Student: The target is a Gcp-like domain-containing protein from Zetaproteobacteria.

Target sequence: MKQSMNILALDTATDITCACLHVNGHDYPAALDGGQRIRSTGIMPLLTGLLEQAGLEWKQLQLLAFSQGPGSFTGLRIGAATLAGINAGLHLPVLHLSSLAVTARQAAVTDQLWVVEDARAGEAFVGCYQDDAAVMPERCMQWQDIVSQLPPGRFVCHAEPPVAMPGWQRQPLLLDRATALGQQVQAVLPAQDKQCALPVYPAPAYMQLSQAERSAHAR

Starting minibinder: MKSEEERREEQAEEALRRFKRILKEELEEFEEEFSEDDEEDEEEIEEFKEYLKDLFKRFKKLLKEIFS

Structure prediction before any mutation:
């Protein structure tokens, strides 16, 4: 590519709903103020506002990016429906991102880093990253199993852990999530010719669901 | 004979029908993941429906801009 692409990224996998627009080498990050994710009717105004801020028309977008999970089942469905709706008109390729990798990007740690995000019902989504790459499969685990079974190390977590974490060293989340989302897009962006193989439909990546979500989805 | 404006309106209407079908499929898949016997599930389904209705309304305006 001789010029940077116009890319719109959306993340609805966590309690922080955010987006980032990349235009002419500049990122325009934005996030919704609090509230429940399912009632965040501000997503389309958020995206429209970013395009307006950058002076970009919808038809000038070239790539969508979707934080596909792990995360909230309902939040991921909302994000997927939003991007699928946009693509009913635009038919853009969709780059998929790990939501835990976005969280890892929020930390200023390049050495080994655990990402632990609350998954309700006493569980958490767990990833481990080194040099911006996952070093194990992401999974859902009970908090007590994280503490008892994993080697203690540096970690990040948006919410306060519901258990004591002896030997673990919590790291600050130094970047806001929207900024990290934009950086993660650039870090994983494929070569131009490989973008032709990207899907046009967002696909949430469900892993083993939390105990509460498993109860909601029948057994 | 159709004007360019009429052709653009037809494209927008076709995109809108595709989006409506996509949303209907998403709602059906969402409902299949839940039980009607659970009060929390019913509330979550209804909130998702309300979001999809709002999304559909906003998308109508977007399509006019894309095809204008």
């Amino acid at each position: 590519m001789k010029q940077s692409m116009n890319i719109l990224a959306l993340d609805t996998a966590t309690d922080i709903t955010c987006a980032c627009l990349h235009v002419n080498g500049h990122d325009y990050p934005a996030a919704l103020d609090g509230g429940q994710r399912i009632r965040s009717t501000g997503i389309m105004p958020l995206l429209t506002g970013l395009l307006e801020q950058a002076g970009l028309e919808w038809k000038q977008l070239q790539l969508l990016a979707f934080s596909q999970g792990p995360g909230s089942f309902t939040g991921l469905r909302i994000g997927a429906a939003t991007l699928a709706g946009i693509n009913a008109g635009l038919h853009l390729p969709v780059l998929h991102l790990s939501s835990l990798a976005v969280t890892a990007r929020q930390a200023a740690v390049t050495d080994q880093l655990w990402v632990v995000e609350d998954a309700r019902a006493g569980e958490a989504f767990v990833g481990c990253y080194q040099d911006d790459a996952a070093v194990m499969p992401e999974r859902c685990m009970q908090w007590q199993d994280i503490v008892s079974q994993l080697p203690p190390g540096r970690f990040v977590c948006h919410a306060e852990p519901p258990v004591a974490m002896p030997g673990w060293q919590r790291q600050p989340l130094l970047l806001d999530r929207a900024t990290a989302l934009g950086q993660q897009v650039q870090a994983v962006l494929p070569a131009q010719d490989k973008q032709c193989a990207l899907p046009v439909y967002p696909a949430p990546a469900y892993m083993q669901l939390s105990q509460a979500e498993r109860s909601a989805h029948a057994r | 004979m159709k004007s360019e404006e009429e052709r653009r309106e037809e494209q927008a209407e076709e995109a809108l029908r595709r989006f409506k079908r996509i949303l209907k499929e998403e709602l059906e898949e969402f409902e299949e993941e839940f039980s009607e016997d659970d009060e929390e599930d019913e509330e979550e389904i209804e909130e998702f429906k309300e979001y999809l209705k709002d999304l559909f309304k906003r998308f109508k305006k977007l399509l006019k801009e894309i095809f204008s």

Tutor: Every structure and binding outcome here is computed rather than measured.

Student: Should I expect E to Y at binder position 33, with Y to F at 51, to leave binding intact or change it?

Tutor: Change it for the better, the prediction says. In helix 1, Y33 keeps the contact with target F73 and trades H217 for M207 and a hydrogen bond to R214. In helix 2, F51 stays against target I78, exchanges I43 for S40 and loses the hydrogen bond to T82. Neither substitution can take sole credit, and both enter the reference, our best design so far.

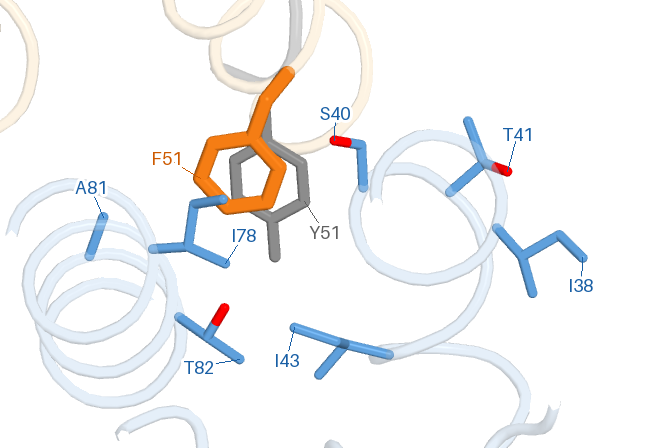
Y to F at position 51 near target S40, I78 and T82, with the old side chain gray, the new one orange and target residues blue. Throughout, dashed lines are the polar contacts of just the one model drawn; the text goes by what most predictions agree on, which may be fewer bonds.

Student: Is it true that F to T at position 51, with L to K at 55, would leave binding unaffected?

Tutor: No, predicted binding drops sharply. In the reference, these helix 2 residues cover target S40, I78, M44, A81 and T82, but the variant cannot be placed reliably. Shrinking one side chain and charging the other probably suits this largely nonpolar patch poorly.

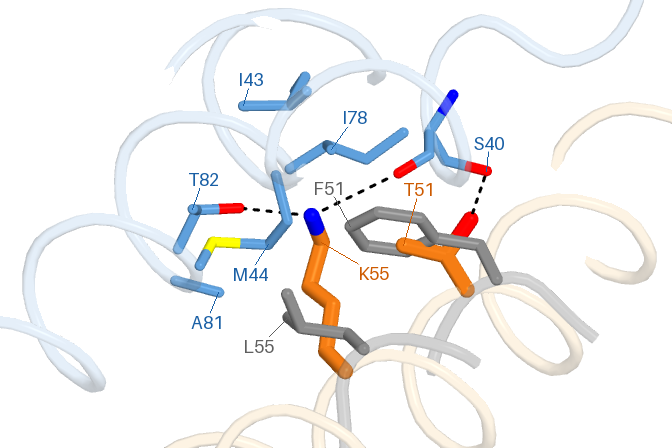
F to T at position 51 and L to K at 55, near target M44, I78, A81 and T82.

Student: Does F to L at position 59 compromise binding relative to the reference?

Tutor: No, it's a predicted improvement, and it carries forward. The phenylalanine lies against target G85 and A88, and leucine keeps G85. Glycine leaves the target helix's backbone exposed, and a smaller side chain may settle there more easily. Binder E47 also gains contacts, including a salt bridge to target R39.

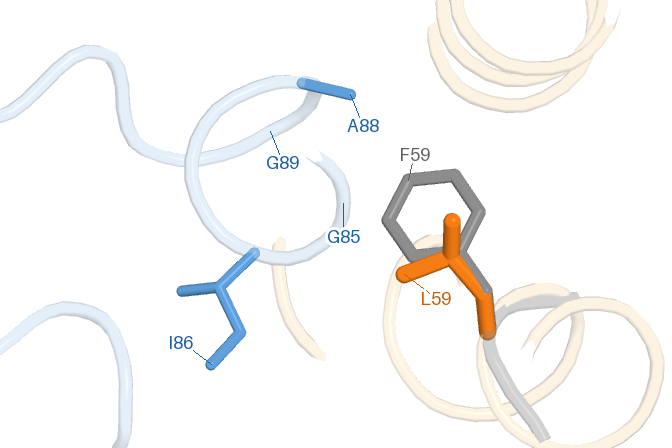
F to L at position 59, near target G85, I86 and A88.

Student: Does R to E at position 18 reduce how well the binder holds on?

Tutor: No, the modelled hold is about the same. This helix 1 arginine only grazes target H91, and glutamate finds no lasting partner, so the charge reversal seems to disturb little. The reference keeps R18.

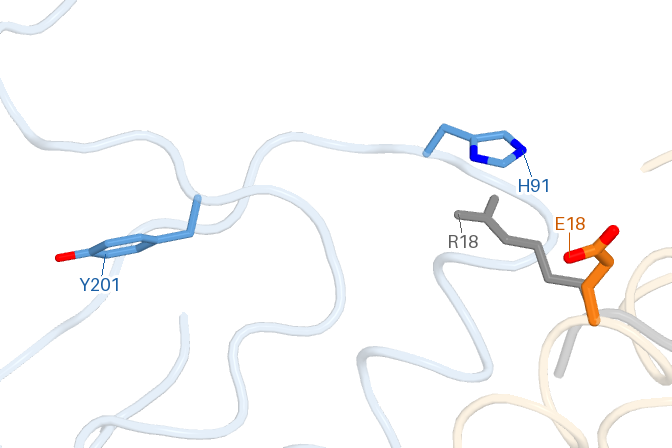
R to E at position 18, near target H91 and Y201.

Student: How would E to Y at position 29, with F to P at 48, change the interaction?

Tutor: It is predicted to weaken it greatly. Binder Y29 rests against target F73 and R77 but gives up the salt bridge to R77. Position 48 loses its packing against target R77 and I78. Proline also tends to disrupt helices, so I suspect it more, though the variant doesn't separate the two.

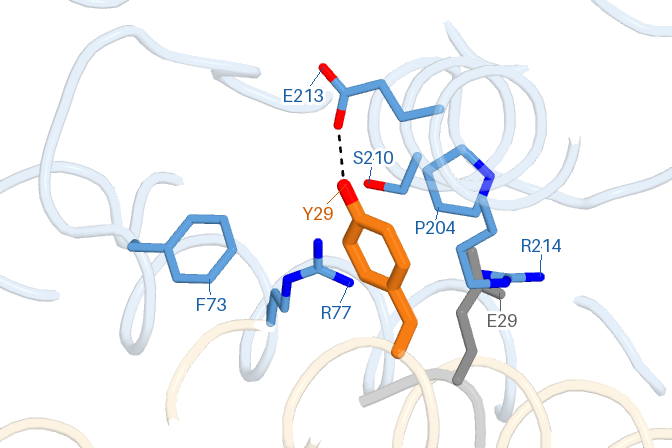
E to Y at position 29, near target F73 and R77.

Student: Should I expect F to M at position 30 to leave binding intact or change it?

Tutor: Leave it intact, by the prediction. The ring on helix 1 touches target F73, T74 and R77, whereas methionine reaches only R77. That broader coverage appears dispensable, but with no gain, the reference keeps F30.

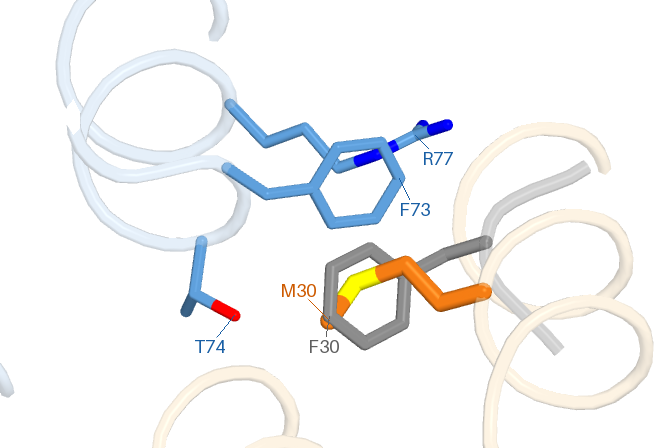
F to M at position 30, near target F73, T74 and R77.

Student: Is it true that D to N at position 54 would leave binding unaffected?

Tutor: Yes, computed binding is essentially unaffected. Both side chains sit against target T41 from helix 2 and are similar in shape, suggesting that the charge matters little. Binder D54 stays.

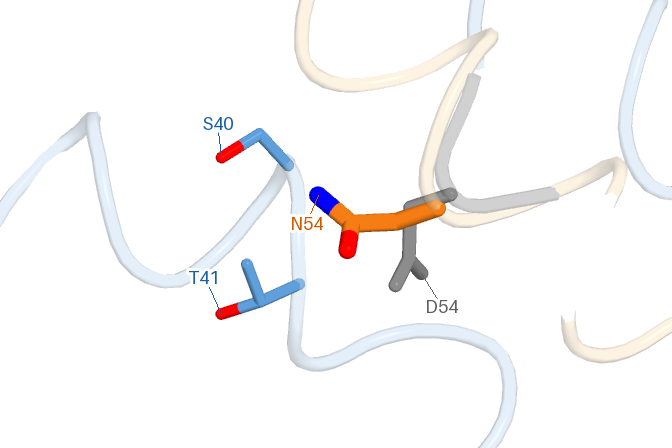
D to N at position 54, near target S40 and T41.

Student: Does L to V at position 63 compromise binding?

Tutor: No, it is expected to match the reference, which stands. The shorter valine, late in helix 2, no longer reaches target A88. Binder L59 and I66 pick up target I86 and K59 respectively, perhaps offsetting this and other losses.

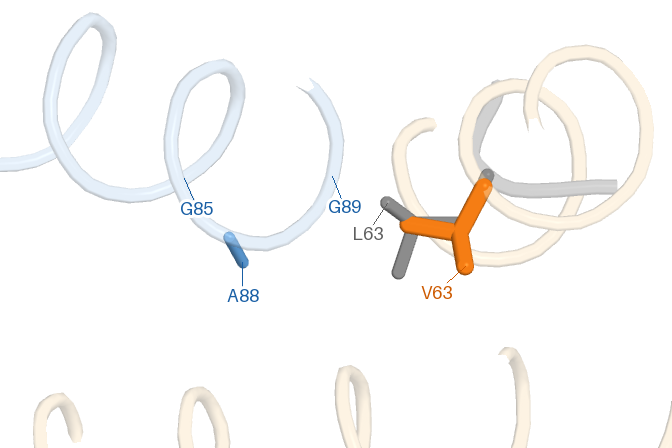
L to V at position 63, near target G85, A88 and G89.

Student: Does E to I at position 26, with F to P at 67, loosen the binder's hold?

Tutor: No, the predicted hold is unaffected. Isoleucine replaces a salt bridge to target R77 with packing against R77 and A81, which may compensate. Binder F67 only brushes target G89, while proline meets K59. So near the chain's end, proline probably has little helix to disrupt. Neither substitution is kept.

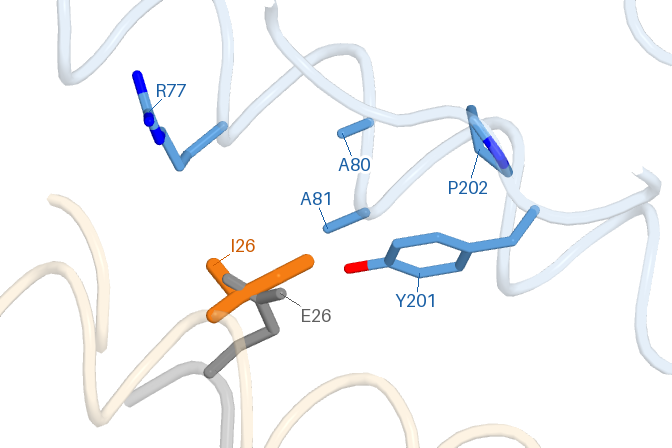
E to I at position 26, near target R77 and A81.

Student: How would Y to N at position 33 change the interaction?

Tutor: It likely wouldn't, according to the prediction, so Y33 stays. In the current reference, tyrosine touches target F73 and H217, and asparagine retains F73. The ring seems unnecessary, which hints, without proving it, that position 51 contributes more to the first variant's gain.

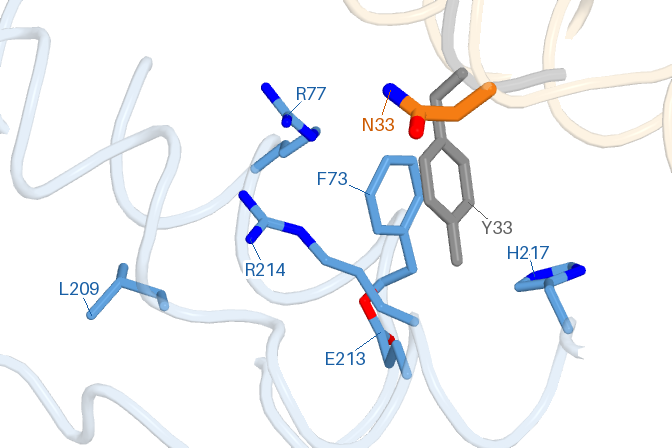
Y to N at position 33, near target F73 and H217.

Student: Should I expect F to L at position 19 to preserve binding or change it?

Tutor: Predicted binding changes for the better, and L19 joins the reference. Phenylalanine on helix 1 contacts target A84 and G85, and leucine keeps G85. Neighbouring binder R18 gains hydrogen bonds to target H91 and the backbone of A88, although binder E47 loses its contacts. As at position 59, less bulk opposite target G85 may allow a better fit.

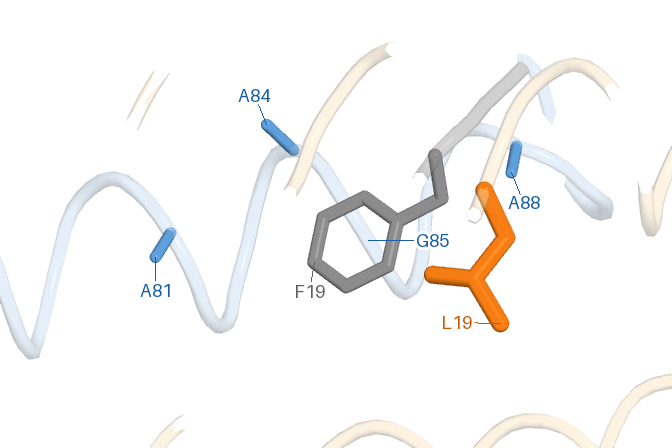
F to L at position 19, near target A84, G85 and A88.

Student: Is it true that E to I at position 29, with R to K at 58, would leave binding unaffected?

Tutor: Yes, essentially unaffected in the model, and neither is adopted. Isoleucine leans on target R77 in place of the salt bridge. Lysine preserves arginine's packing against target M44 and P45 and adds a hydrogen bond to the T41 backbone.

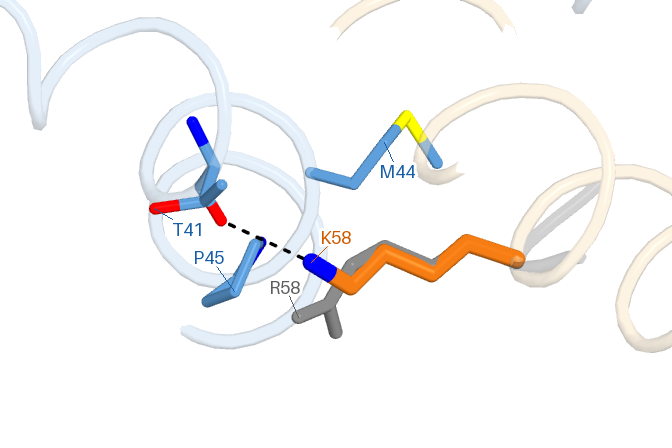
R to K at position 58, near target T41, M44 and P45.

Student: Does R to K at position 58 alone compromise binding?

Tutor: No, its predicted binding matches the reference, which keeps R58. Lysine makes the same contacts as in the paired variant, so either long side chain appears adequate. This also suggests that the salt bridge from binder E29 is replaceable.

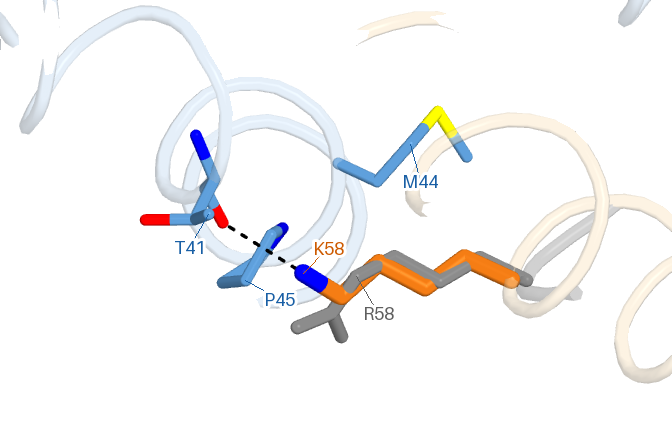
R to K at position 58 on its own, near target T41, M44 and P45.

Student: Does F to V at position 30 reduce the hold on the target?

Tutor: No, the computed hold is much the same. Valine loses target T74 but still touches F73 and R77. As with methionine, a smaller nonpolar residue seems enough, though the reference is unchanged.

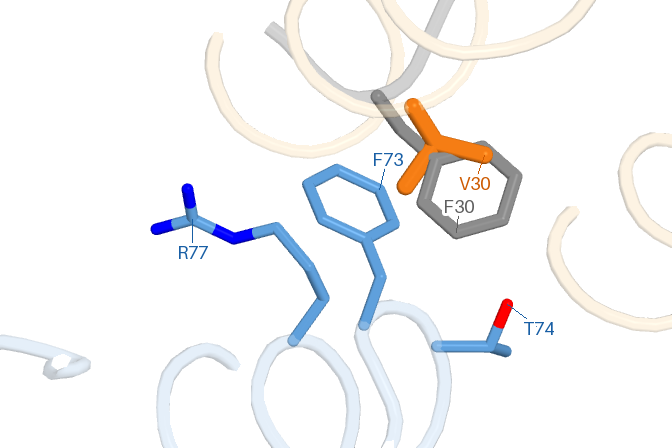
F to V at position 30, near target F73, T74 and R77.

Student: How would F to Y at position 34 change the interaction?

Tutor: No real change is predicted, so F34 remains. This binder loop residue stays on target F73, losing H217 while gaining a hydrogen bond to T74, possibly an even trade.

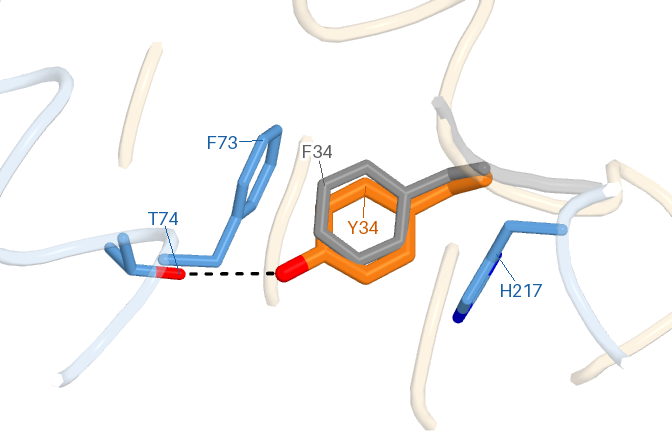
F to Y at position 34, near target F73, T74 and H217.

Student: Should I expect F to L at position 48, with L to M at 52, to leave binding intact or change it?

Tutor: Change it for the worse, in the prediction. Leucine at 48 keeps target I78 but loses R77, while position 52 hardly reaches target A81 with either side chain. Binder I22 also loses target A88. The missing ring is the likelier cause, though it isn't isolated.

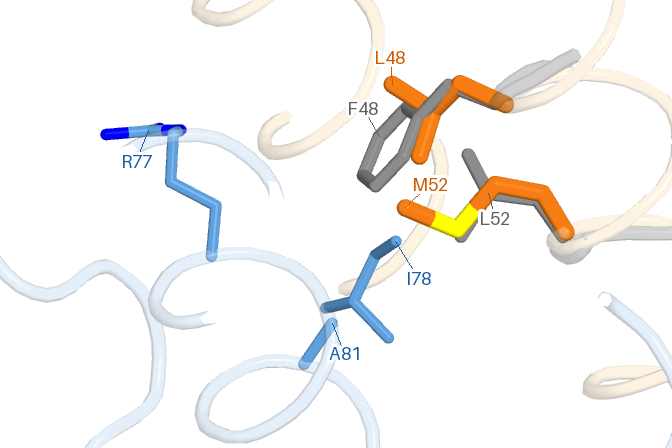
F to L at position 48 and L to M at 52, near target R77, I78 and A81.

Student: Which design is best overall?

Tutor: The one with F to L at positions 19 and 59, E to Y at 33 and Y to F at 51. Its predicted binding is far better than the starting design's, and its interface is modelled with confidence.

Final sequence: MKSEEERREEQAEEALRRLKRILKEELEEFEEYFSEDDEEDEEEIEEFKEFLKDLFKRLKKLLKEIFS

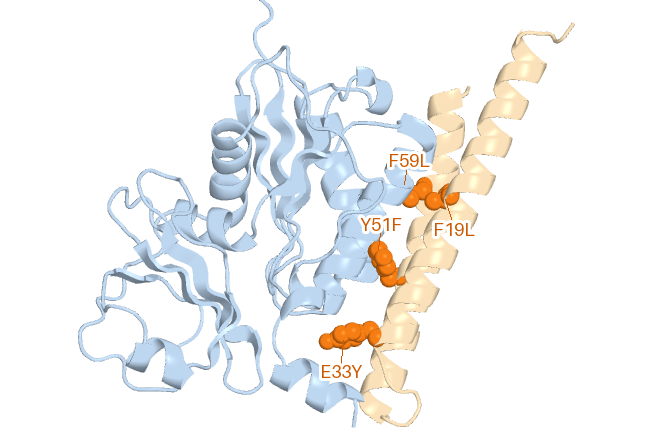
The final complex, with the target pale blue, the binder pale orange and side chains that differ from the start as orange spheres.

Student: What does this target want from a binder?

Tutor: The predictions favor a nonpolar face along the target helix running from F73 to L90. The clearest preference is for leucine over phenylalanine at binder positions 19 and 59, opposite target G85. They also favor keeping binder F48 against target R77 and I78, F51 against I78, and L55 against M44, A81 and T82, though that evidence comes from paired substitutions.

There is more freedom around target F73 and R77. Binder position 30 accepts smaller nonpolar residues, 33 accepts asparagine, 34 takes either ring, and 26 or 29 can swap a salt bridge for packing. The things to avoid, on these predictions, are polar or charged residues at 51 and 55 together and, probably, losing the ring at 48, especially to proline.